# Designing a minibinder against a Weissella ArpU family regulator

The target is an ArpU family transcriptional regulator from Weissella, or possibly one domain of it: MVLLDTDKRVLNRRATIANVREFFEKEWPTIRAQARVSWAGTKSPVISGMPRASMVGNANDDKFSAHAQATKWVDGVIQACQGMTQLHRHFLELRYFKDMEWLDIEALTDYSTRRGEQIINEAFVMFAYGFIDTYDFRVWR

The starting design is a helical minibinder of 92 residues: SAEEEIKEFANELNSLMMDEEVTAFNDKNPKIDDKMSDVEDILEDLLDKVFEGISEKELKKKYKKVKKDIKQFFKEFKKEFKKFLKEVKKSQ

A model of the two together, with the target as the first chain:
């Protein structure tokens, strides 16, 4: 299905891609950790090894609010990724969920790095449209 | 106007680049995929200049140099994509 913007505005594709790239490079690893630490609660050495009672009185509201925000963002990311094609989702997962280097991605997929980066850029635009219920990374001209 | 034509091409290209069937077509047609990327770059460069305040006269001059290439790409793409869709339907 072709995604149509009913507004007469024109998307700034380069700026939109830059916003989403920054999110996946700078914020996504922390968001994943905060949601998993708070949501799963079992695999983080910091949370397992730290008495939670010593933190309850002073940081409980901040920690609970950060976990709720992280869970909302993770849910949004999952939803946005479900809306893209299998090829685009596959490359996004390899690069930003499994943190594979491009040399390894080339070997696994038999796609060149250049082609893979084009697919990632397309995936970032798709992500921006699918993520608007959580945050709007789109930049309009 | 040149600005309106450029915006229409950019919106059409953006929609194509997110389409599932177009993605499948481009994967099997790398030369057309490369031309699509080239047209994207041309359109984004022109739109950057519009946003930066280029005069209509200068924009029209720059657009005239690339207008034929943009139109030829869309004509070629639509023709070949239509053939691709017919082939997909025949295999169903």
């Amino acid at each position: 299905m072709v995604l149509l913007d009913t507004d007469k505005r024109v998307l700034n594709r380069r700026a939109t891609i830059a916003n989403v790239r920054e999110f996946f490079e700078k914020e996504w690893p922390t968001i994943r950790a905060q949601a998993r630490v708070s949501w799963a609660g079992t695999k983080s050495p910091v949370i397992s090894g730290m008495p939670r009672a010593s933190m309850v009185g002073n940081a409980n509201d901040d920690k609970f609010s950060a976990h709720a925000q992280a869970t909302k963002w993770v849910d949004g990311v999952i939803q946005a990724c479900q809306g893209m094609t299998q090829l685009h989702r596959h490359f996004l997962e390899l690069r930003y969920f499994k943190d594979m280097e491009w040399l390894d991605i080339e070997a696994l997929t038999d796609y060149s790095t250049r082609r893979g980066e084009q697919i990632i850029n397309e995936a970032f635009v798709m992500f921006a449209y699918g993520f608007i219920d959580t945050y709007d990374f789109r930049v309009w001209r | 106007s040149a600005e309106e034509e450029i915006k229409e091409f950019a919106n059409e290209l953006n929609s194509l680049m997110m389409d599932e069937e177009v993605t499948a077509f481009n994967d099997k047609n790398p030369k057309i995929d490369d031309k699509m990327s080239d047209v994207e770059d041309i359109l984004e460069d022109l739109l950057d200049k519009v946003f930066e305040g280029i005069s209509e006269k200068e924009l029209k001059k720059k657009y005239k140099k690339v207008k034929k290439d943009i139109k030829q790409f869309f004509k070629e793409f639509k023709k070949e994509f239509k053939k691709f869709l017919k082939e997909v339907k025949k295999s169903q």

The site on the target is rich in arginine. It includes Arg13 and Arg14 on a helix, loop residues such as Val10, Thr85, Tyr111 and Arg141, and a helical stretch from Arg114 to Tyr129. All the structures and binding effects here come from computation, not from measurement.

Each variant makes one or more replacements in the binder and is compared with the reference, the best design up to that point.

1. With lysine in place of Glu44, the binder should hold the target far less avidly than the reference. Glu44, on the binder's third helix, packs against target Arg13 and Arg14, hydrogen bonds to the Arg13 backbone and forms a salt bridge with target Arg141. The variant has no reliable modelled pose, plausibly because it puts a positive charge among three arginines.

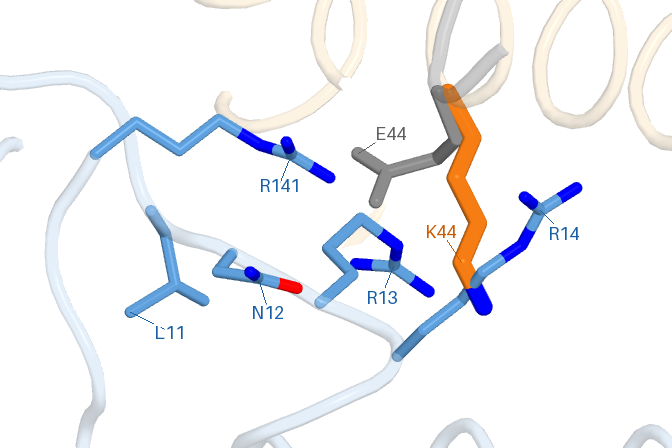
Lysine in place of Glu44, laid onto the reference pose near target Arg13, Arg14 and Arg141, with the old side chain gray, the new one orange and target residues blue. Dashes in these pictures mark polar contacts in a single prediction; a bond that most other predictions lack is treated as absent in the text.

2. This variant has phenylalanine in place of Asp41, leucine in place of Asp45 and isoleucine in place of Phe51. The computed outcome is strongly negative for binding. Both aspartates form salt bridges with target Arg14, while Phe51 makes no lasting contact. No dependable pose emerges. Losing two charge partners is a likely cause, though the replacements cannot be judged separately.

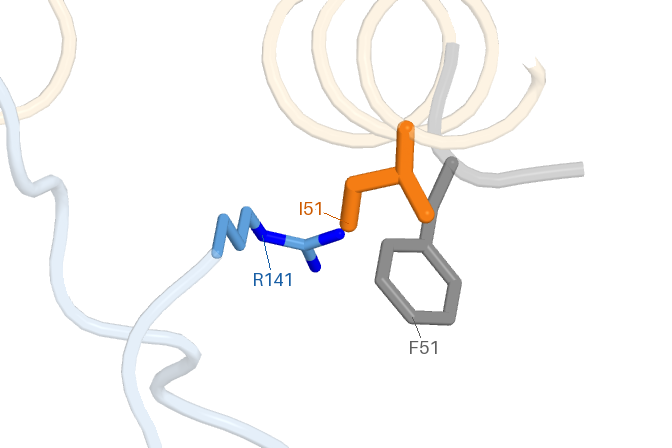
Isoleucine in place of Phe51, with target Arg141.

3. Next come tyrosine in place of Ala10, arginine in place of Asp45 and tryptophan in place of Leu47. Their predicted effect on binding is very unfavorable. In the reference, Ala10 grazes target Val10, Asp45 pairs with target Arg14, and Leu47 lies against target Arg141. Charge repulsion, added bulk or both could explain why the variant cannot be placed with confidence.

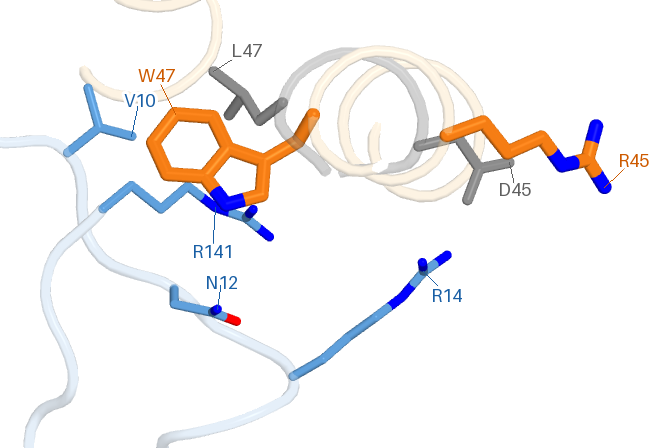
Tryptophan in place of Leu47 and arginine in place of Asp45, laid onto the reference pose near target Val10, Arg14 and Arg141.

4. A variant with lysine in place of Glu20, glutamine in place of Glu40 and methionine in place of Glu44 is expected to bind much more weakly. Glu20 rests on target Thr85, while Glu40 and Glu44 form salt bridges with target Arg13 and Arg141 respectively. The pose is again uncertain. Removing three acids probably suits this positive surface poorly, but no single replacement can be blamed.

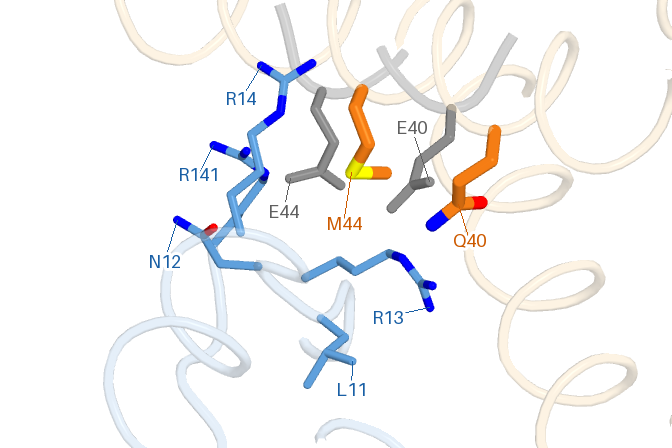
Methionine in place of Glu44 and glutamine in place of Glu40, with target Arg13, Arg14 and Arg141.

5. Isoleucine in place of Leu47 gives a large drop in computed binding. Leu47 packs against target Arg141 and hydrogen bonds to it through the backbone, whereas the isoleucine variant finds no convincing pose. Isoleucine branches closer to the backbone, which may disturb the helix or the local fit, although the contacts do not account for so big an effect.

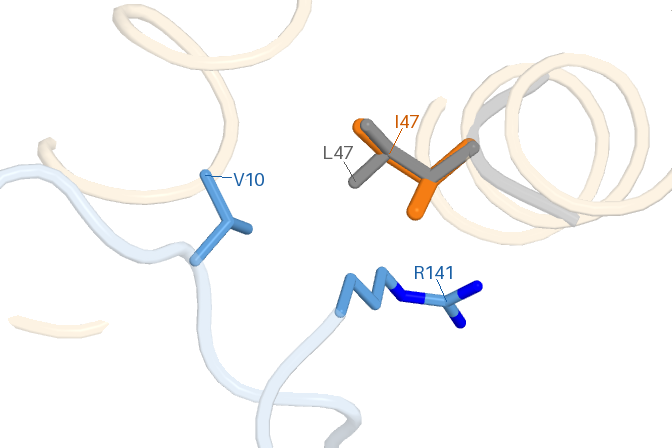
Isoleucine in place of Leu47, laid onto the reference pose near target Val10 and Arg141.

6. The predicted effect of asparagine in place of Thr23 is negative. Both side chains pack against target His88 from the binder's second helix, so the contacts leave the loss unexplained. The more polar amide may make a poorer packing surface than threonine with its methyl group.

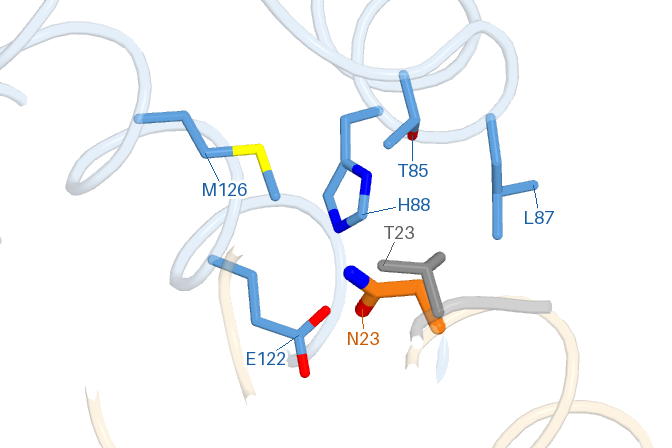
Asparagine in place of Thr23, with target Thr85, Leu87 and His88.

7. With tyrosine in place of Asp27, the binder should grip the target less well than the reference. Asp27, also on the second helix, both packs against target Tyr111 and hydrogen bonds to it. The new ring keeps only the packing, which suggests that a small polar group suits this spot better than a large aromatic one.

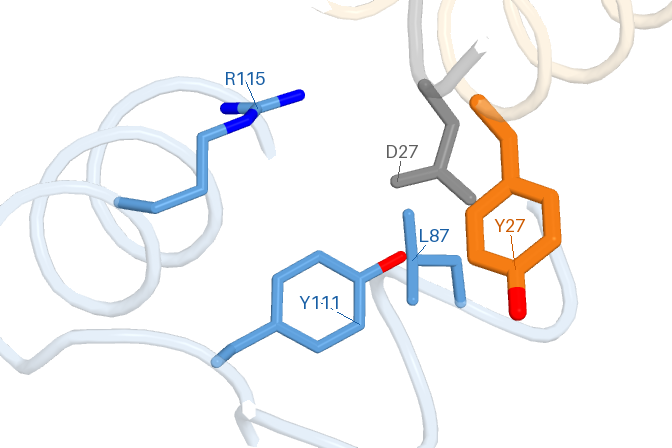
Tyrosine in place of Asp27, with target Leu87, Tyr111 and Arg115.

8. For isoleucine in place of Lys7, the computed outcome is positive for binding. Both residues pack against target Val10 from the first helix, but isoleucine offers it an uncharged, hydrophobic partner, a likely source of the gain. Binder Leu47 also comes to touch Val10, while losing its backbone hydrogen bond to target Arg141. This variant becomes the reference.

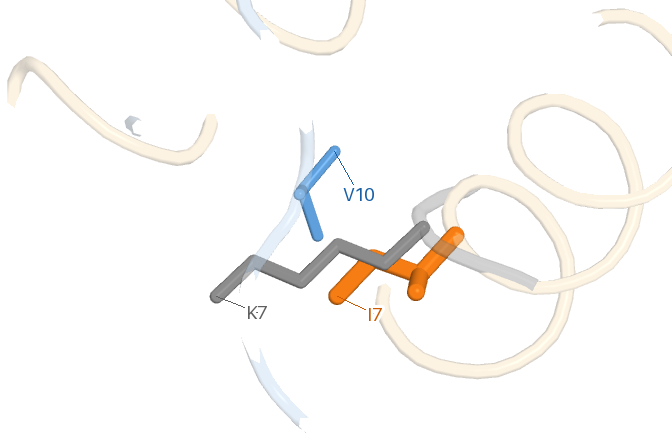
Isoleucine in place of Lys7, with target Val10.

9. Asparagine in place of Asp33 has a favorable effect on predicted binding. Asp33, on the third helix, forms a salt bridge with target Arg115 but also sits close to the like charge of target Glu122. Asparagine gives up the bridge and hydrogen bonds to target Gln118. The new bond and the relief from repulsion appear to outweigh the loss, and the replacement is carried forward with Ile7.

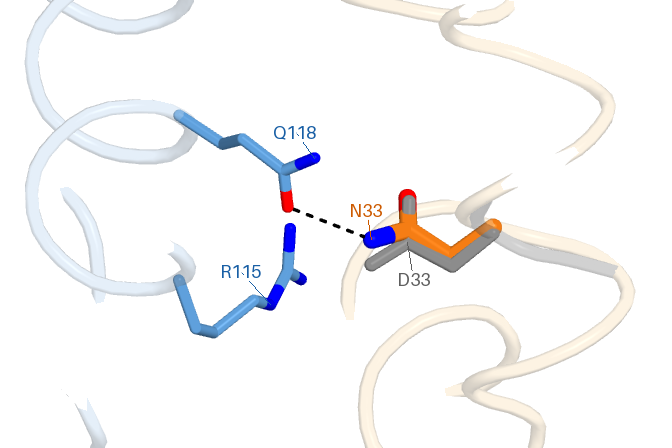
Asparagine in place of Asp33, with target Arg115 and Gln118.

10. A variant with alanine in place of Asn14, threonine in place of Asp41 and valine in place of Leu47 should bind far less tightly than the reference. Binder Asn14 hydrogen bonds to target Arg13 and Tyr129, Asp41 pairs with target Arg14, and Leu47 packs against target Val10 and Arg141. With all three changed there is no trustworthy pose, and their shares of the loss are unknown.

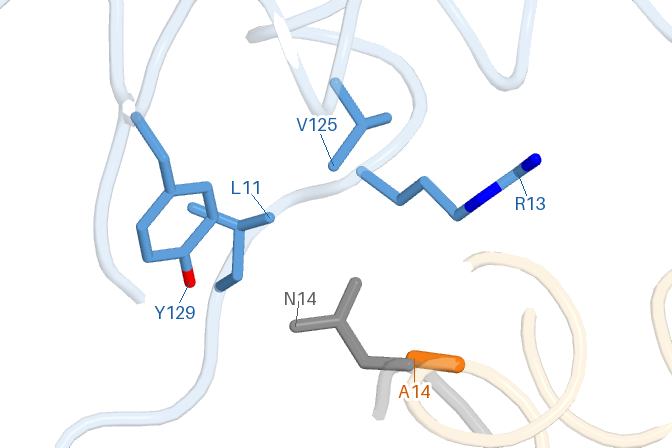
Alanine in place of Asn14, with target Arg13, Val125 and Tyr129.

11. Valine in place of Thr23 leaves computed binding essentially flat. Valine keeps the packing on target His88 and adds target Thr85. Elsewhere, binder Met17 and Glu40 gain packing, while Asn33 loses its hydrogen bond. Since valine is tolerated and asparagine is not, a compact branched shape seems to matter more here than the hydroxyl. The reference keeps threonine.

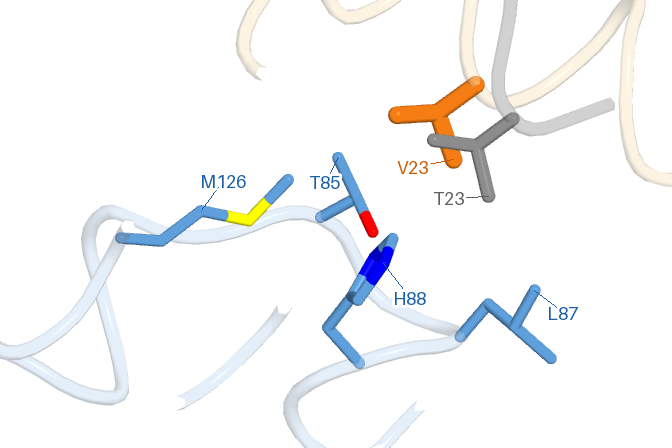
Valine in place of Thr23, with target Thr85, Leu87 and His88.

12. The effect of tyrosine in place of Asp45 on modelled binding is negative. The salt bridge to target Arg14 disappears, and tyrosine finds no steady partner. Binder Glu44 also loses its hold on target Arg13, and binder Asn14 its hydrogen bond to target Tyr129. New contacts from Asn14 and Thr23 apparently do not compensate.

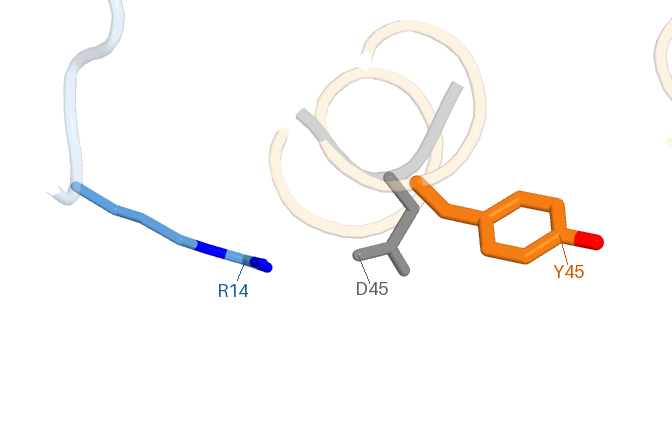
Tyrosine in place of Asp45, with target Arg14.

13. With leucine in place of Ile7, the binder is expected to hold the target much less avidly. Leucine still packs against target Val10. Further off, binder Asn14 trades its hydrogen bond to target Tyr129 for packing on target Arg13, and Glu44 stops packing on Arg13. These shifts hint at a changed fit but do not explain the size of the loss.

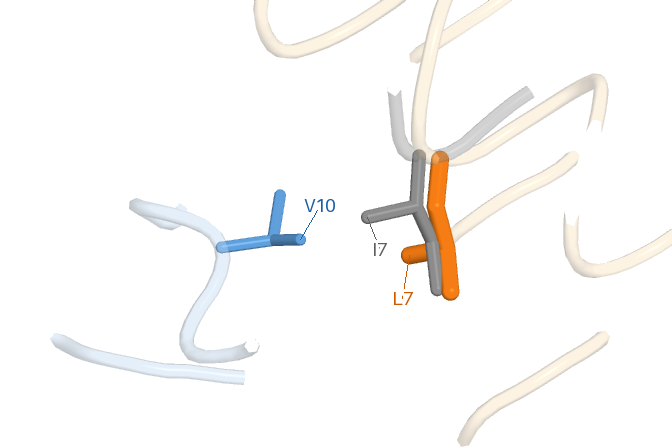
Leucine in place of Ile7, with target Val10.

14. This variant combines leucine in place of Met17, threonine in place of Asp27 and aspartate in place of Phe51. The computed outcome is a gain in binding. Leu17 keeps the packing on target Arg13 and adds target Glu122. Thr27 still packs on target Tyr111 but loses the hydrogen bond to it, and a hydrogen bond to target Arg115 replaces the salt bridge Asp27 makes in the current reference. Asp51 adds a salt bridge to target Arg141, which Phe51 by this stage only packs against. Binder Thr23 and Leu47 also gain hydrogen bonds. The credit cannot be divided, and all three replacements enter the reference.

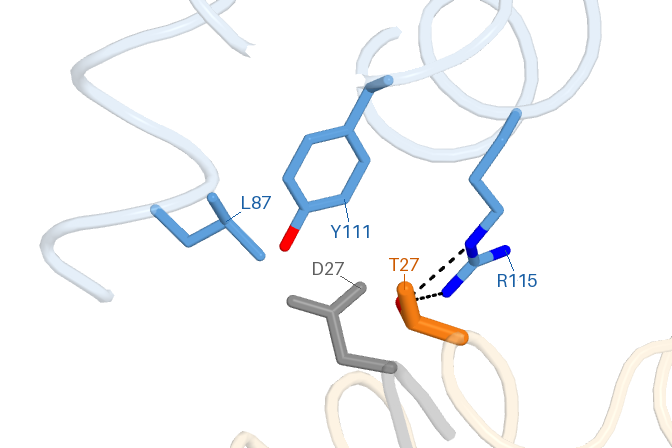
Threonine in place of Asp27, with target Leu87, Tyr111 and Arg115.

15. Phenylalanine in place of Ile7 has a neutral effect on predicted binding. The ring packs against target Val10 as isoleucine does, so there seems to be room for a larger side chain. Given the leucine result, however, hydrophobicity alone cannot be the rule. Ile7 stays.

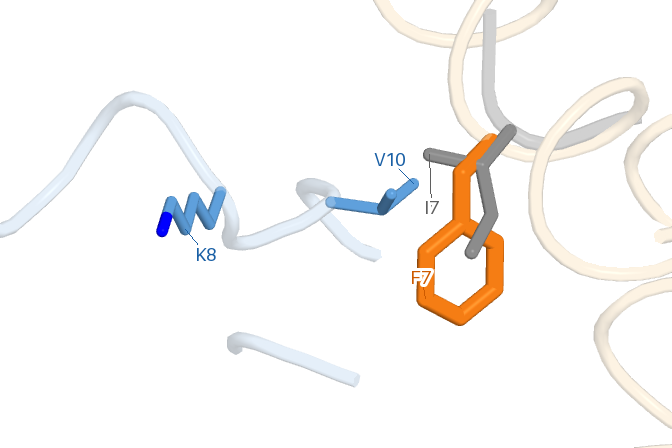
Phenylalanine in place of Ile7, with target Lys8 and Val10.

16. With glutamine in place of Asn33, the binder should bind less strongly than the reference. Asparagine's hydrogen bond to target Gln118 is lost, and glutamine only brushes that residue and target Arg115. The amide is the same, but one extra methylene probably carries it out of position.

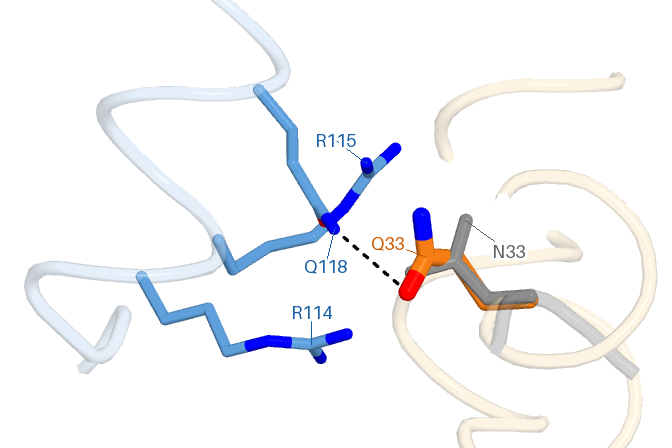
Glutamine in place of Asn33, with target Arg114, Arg115 and Gln118.

17. For tryptophan in place of Ser37, computed binding is about unchanged. Serine, on the third helix, hardly reaches target Arg114 and Gln118, whereas tryptophan packs against target Gln118 and Glu122. Binder Glu40 and Asp41 gain contacts too. Covering polar residues with a ring may cost as much as it earns, and Ser37 is retained.

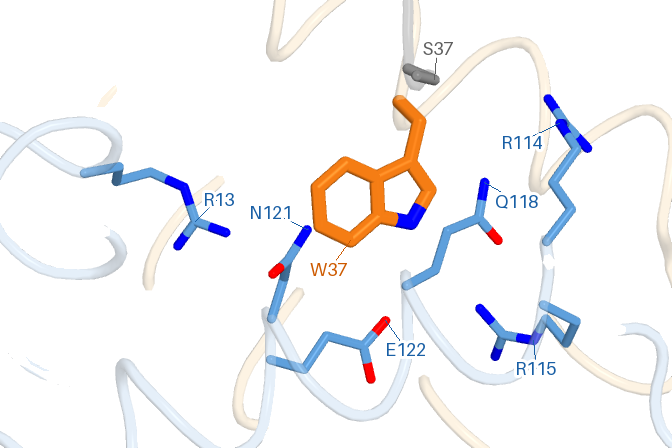
Tryptophan in place of Ser37, with target Arg114, Gln118 and Glu122.

18. The predicted effect of asparagine in place of Asp45 is neutral. The salt bridge to target Arg14 becomes a hydrogen bond. Set beside the tyrosine result, this suggests that the position needs a small polar partner for the arginine, though not necessarily a charged one. The reference keeps aspartate.

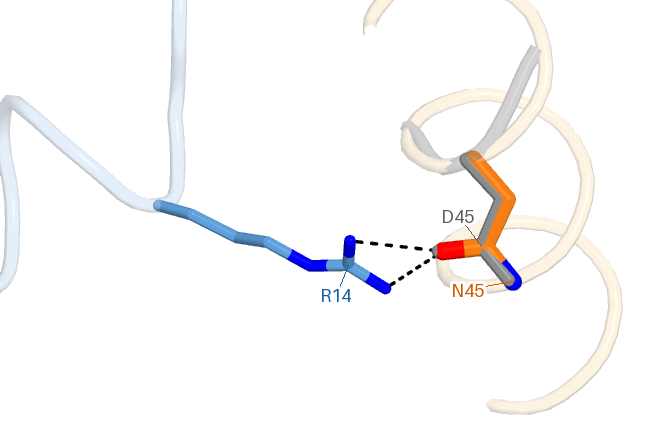
Asparagine in place of Asp45, with target Arg14.

The best design overall is variant 14, which differs from the start by carrying Ile7, Leu17, Thr27, Asn33 and Asp51. It is predicted to bind far better than the starting design, with a confidently modelled interface.

Its sequence is: SAEEEIIEFANELNSLLMDEEVTAFNTKNPKINDKMSDVEDILEDLLDKVDEGISEKELKKKYKKVKKDIKQFFKEFKKEFKKFLKEVKKSQ

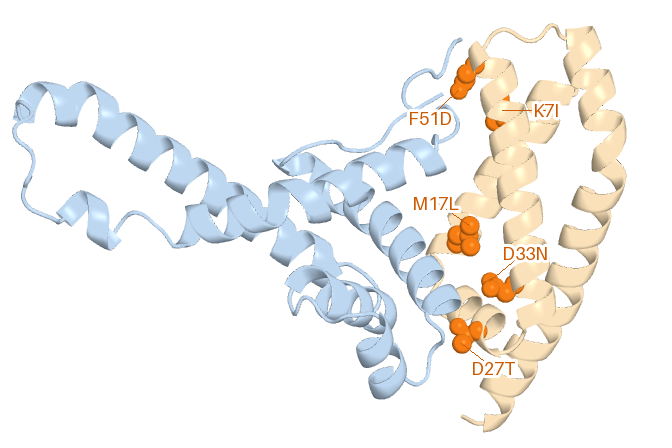
The final complex, with the target pale blue, the binder pale orange and the side chains that differ from the start as orange spheres.

Against this target, the predictions favor an acidic third helix facing Arg13, Arg14 and Arg141. The binder supplies Glu40, Asp41, Glu44, Asp45, Asp48 and Asp51. Of these, Glu44 has the clearest individual support, while position 45 also accepts asparagine. Leucine is preferred at binder position 47, against target Val10 and Arg141.

On the first helix, the models favor isoleucine or phenylalanine at position 7 to cover target Val10. Binder Asn14 links target Arg13 and Tyr129, and Leu17 and Met18 provide packing, though none of these three is varied alone. Elsewhere, compact side chains do best: threonine or valine at binder position 23 against target His88, a small polar residue at 27 beside target Tyr111, and asparagine at 33 for target Gln118.

The predictions argue against reversing the charge at binder position 44, removing several acids at once, or placing tyrosine at 27 or 45. Even close substitutes call for care, since isoleucine at 47, leucine at 7 and glutamine at 33 all weaken computed binding.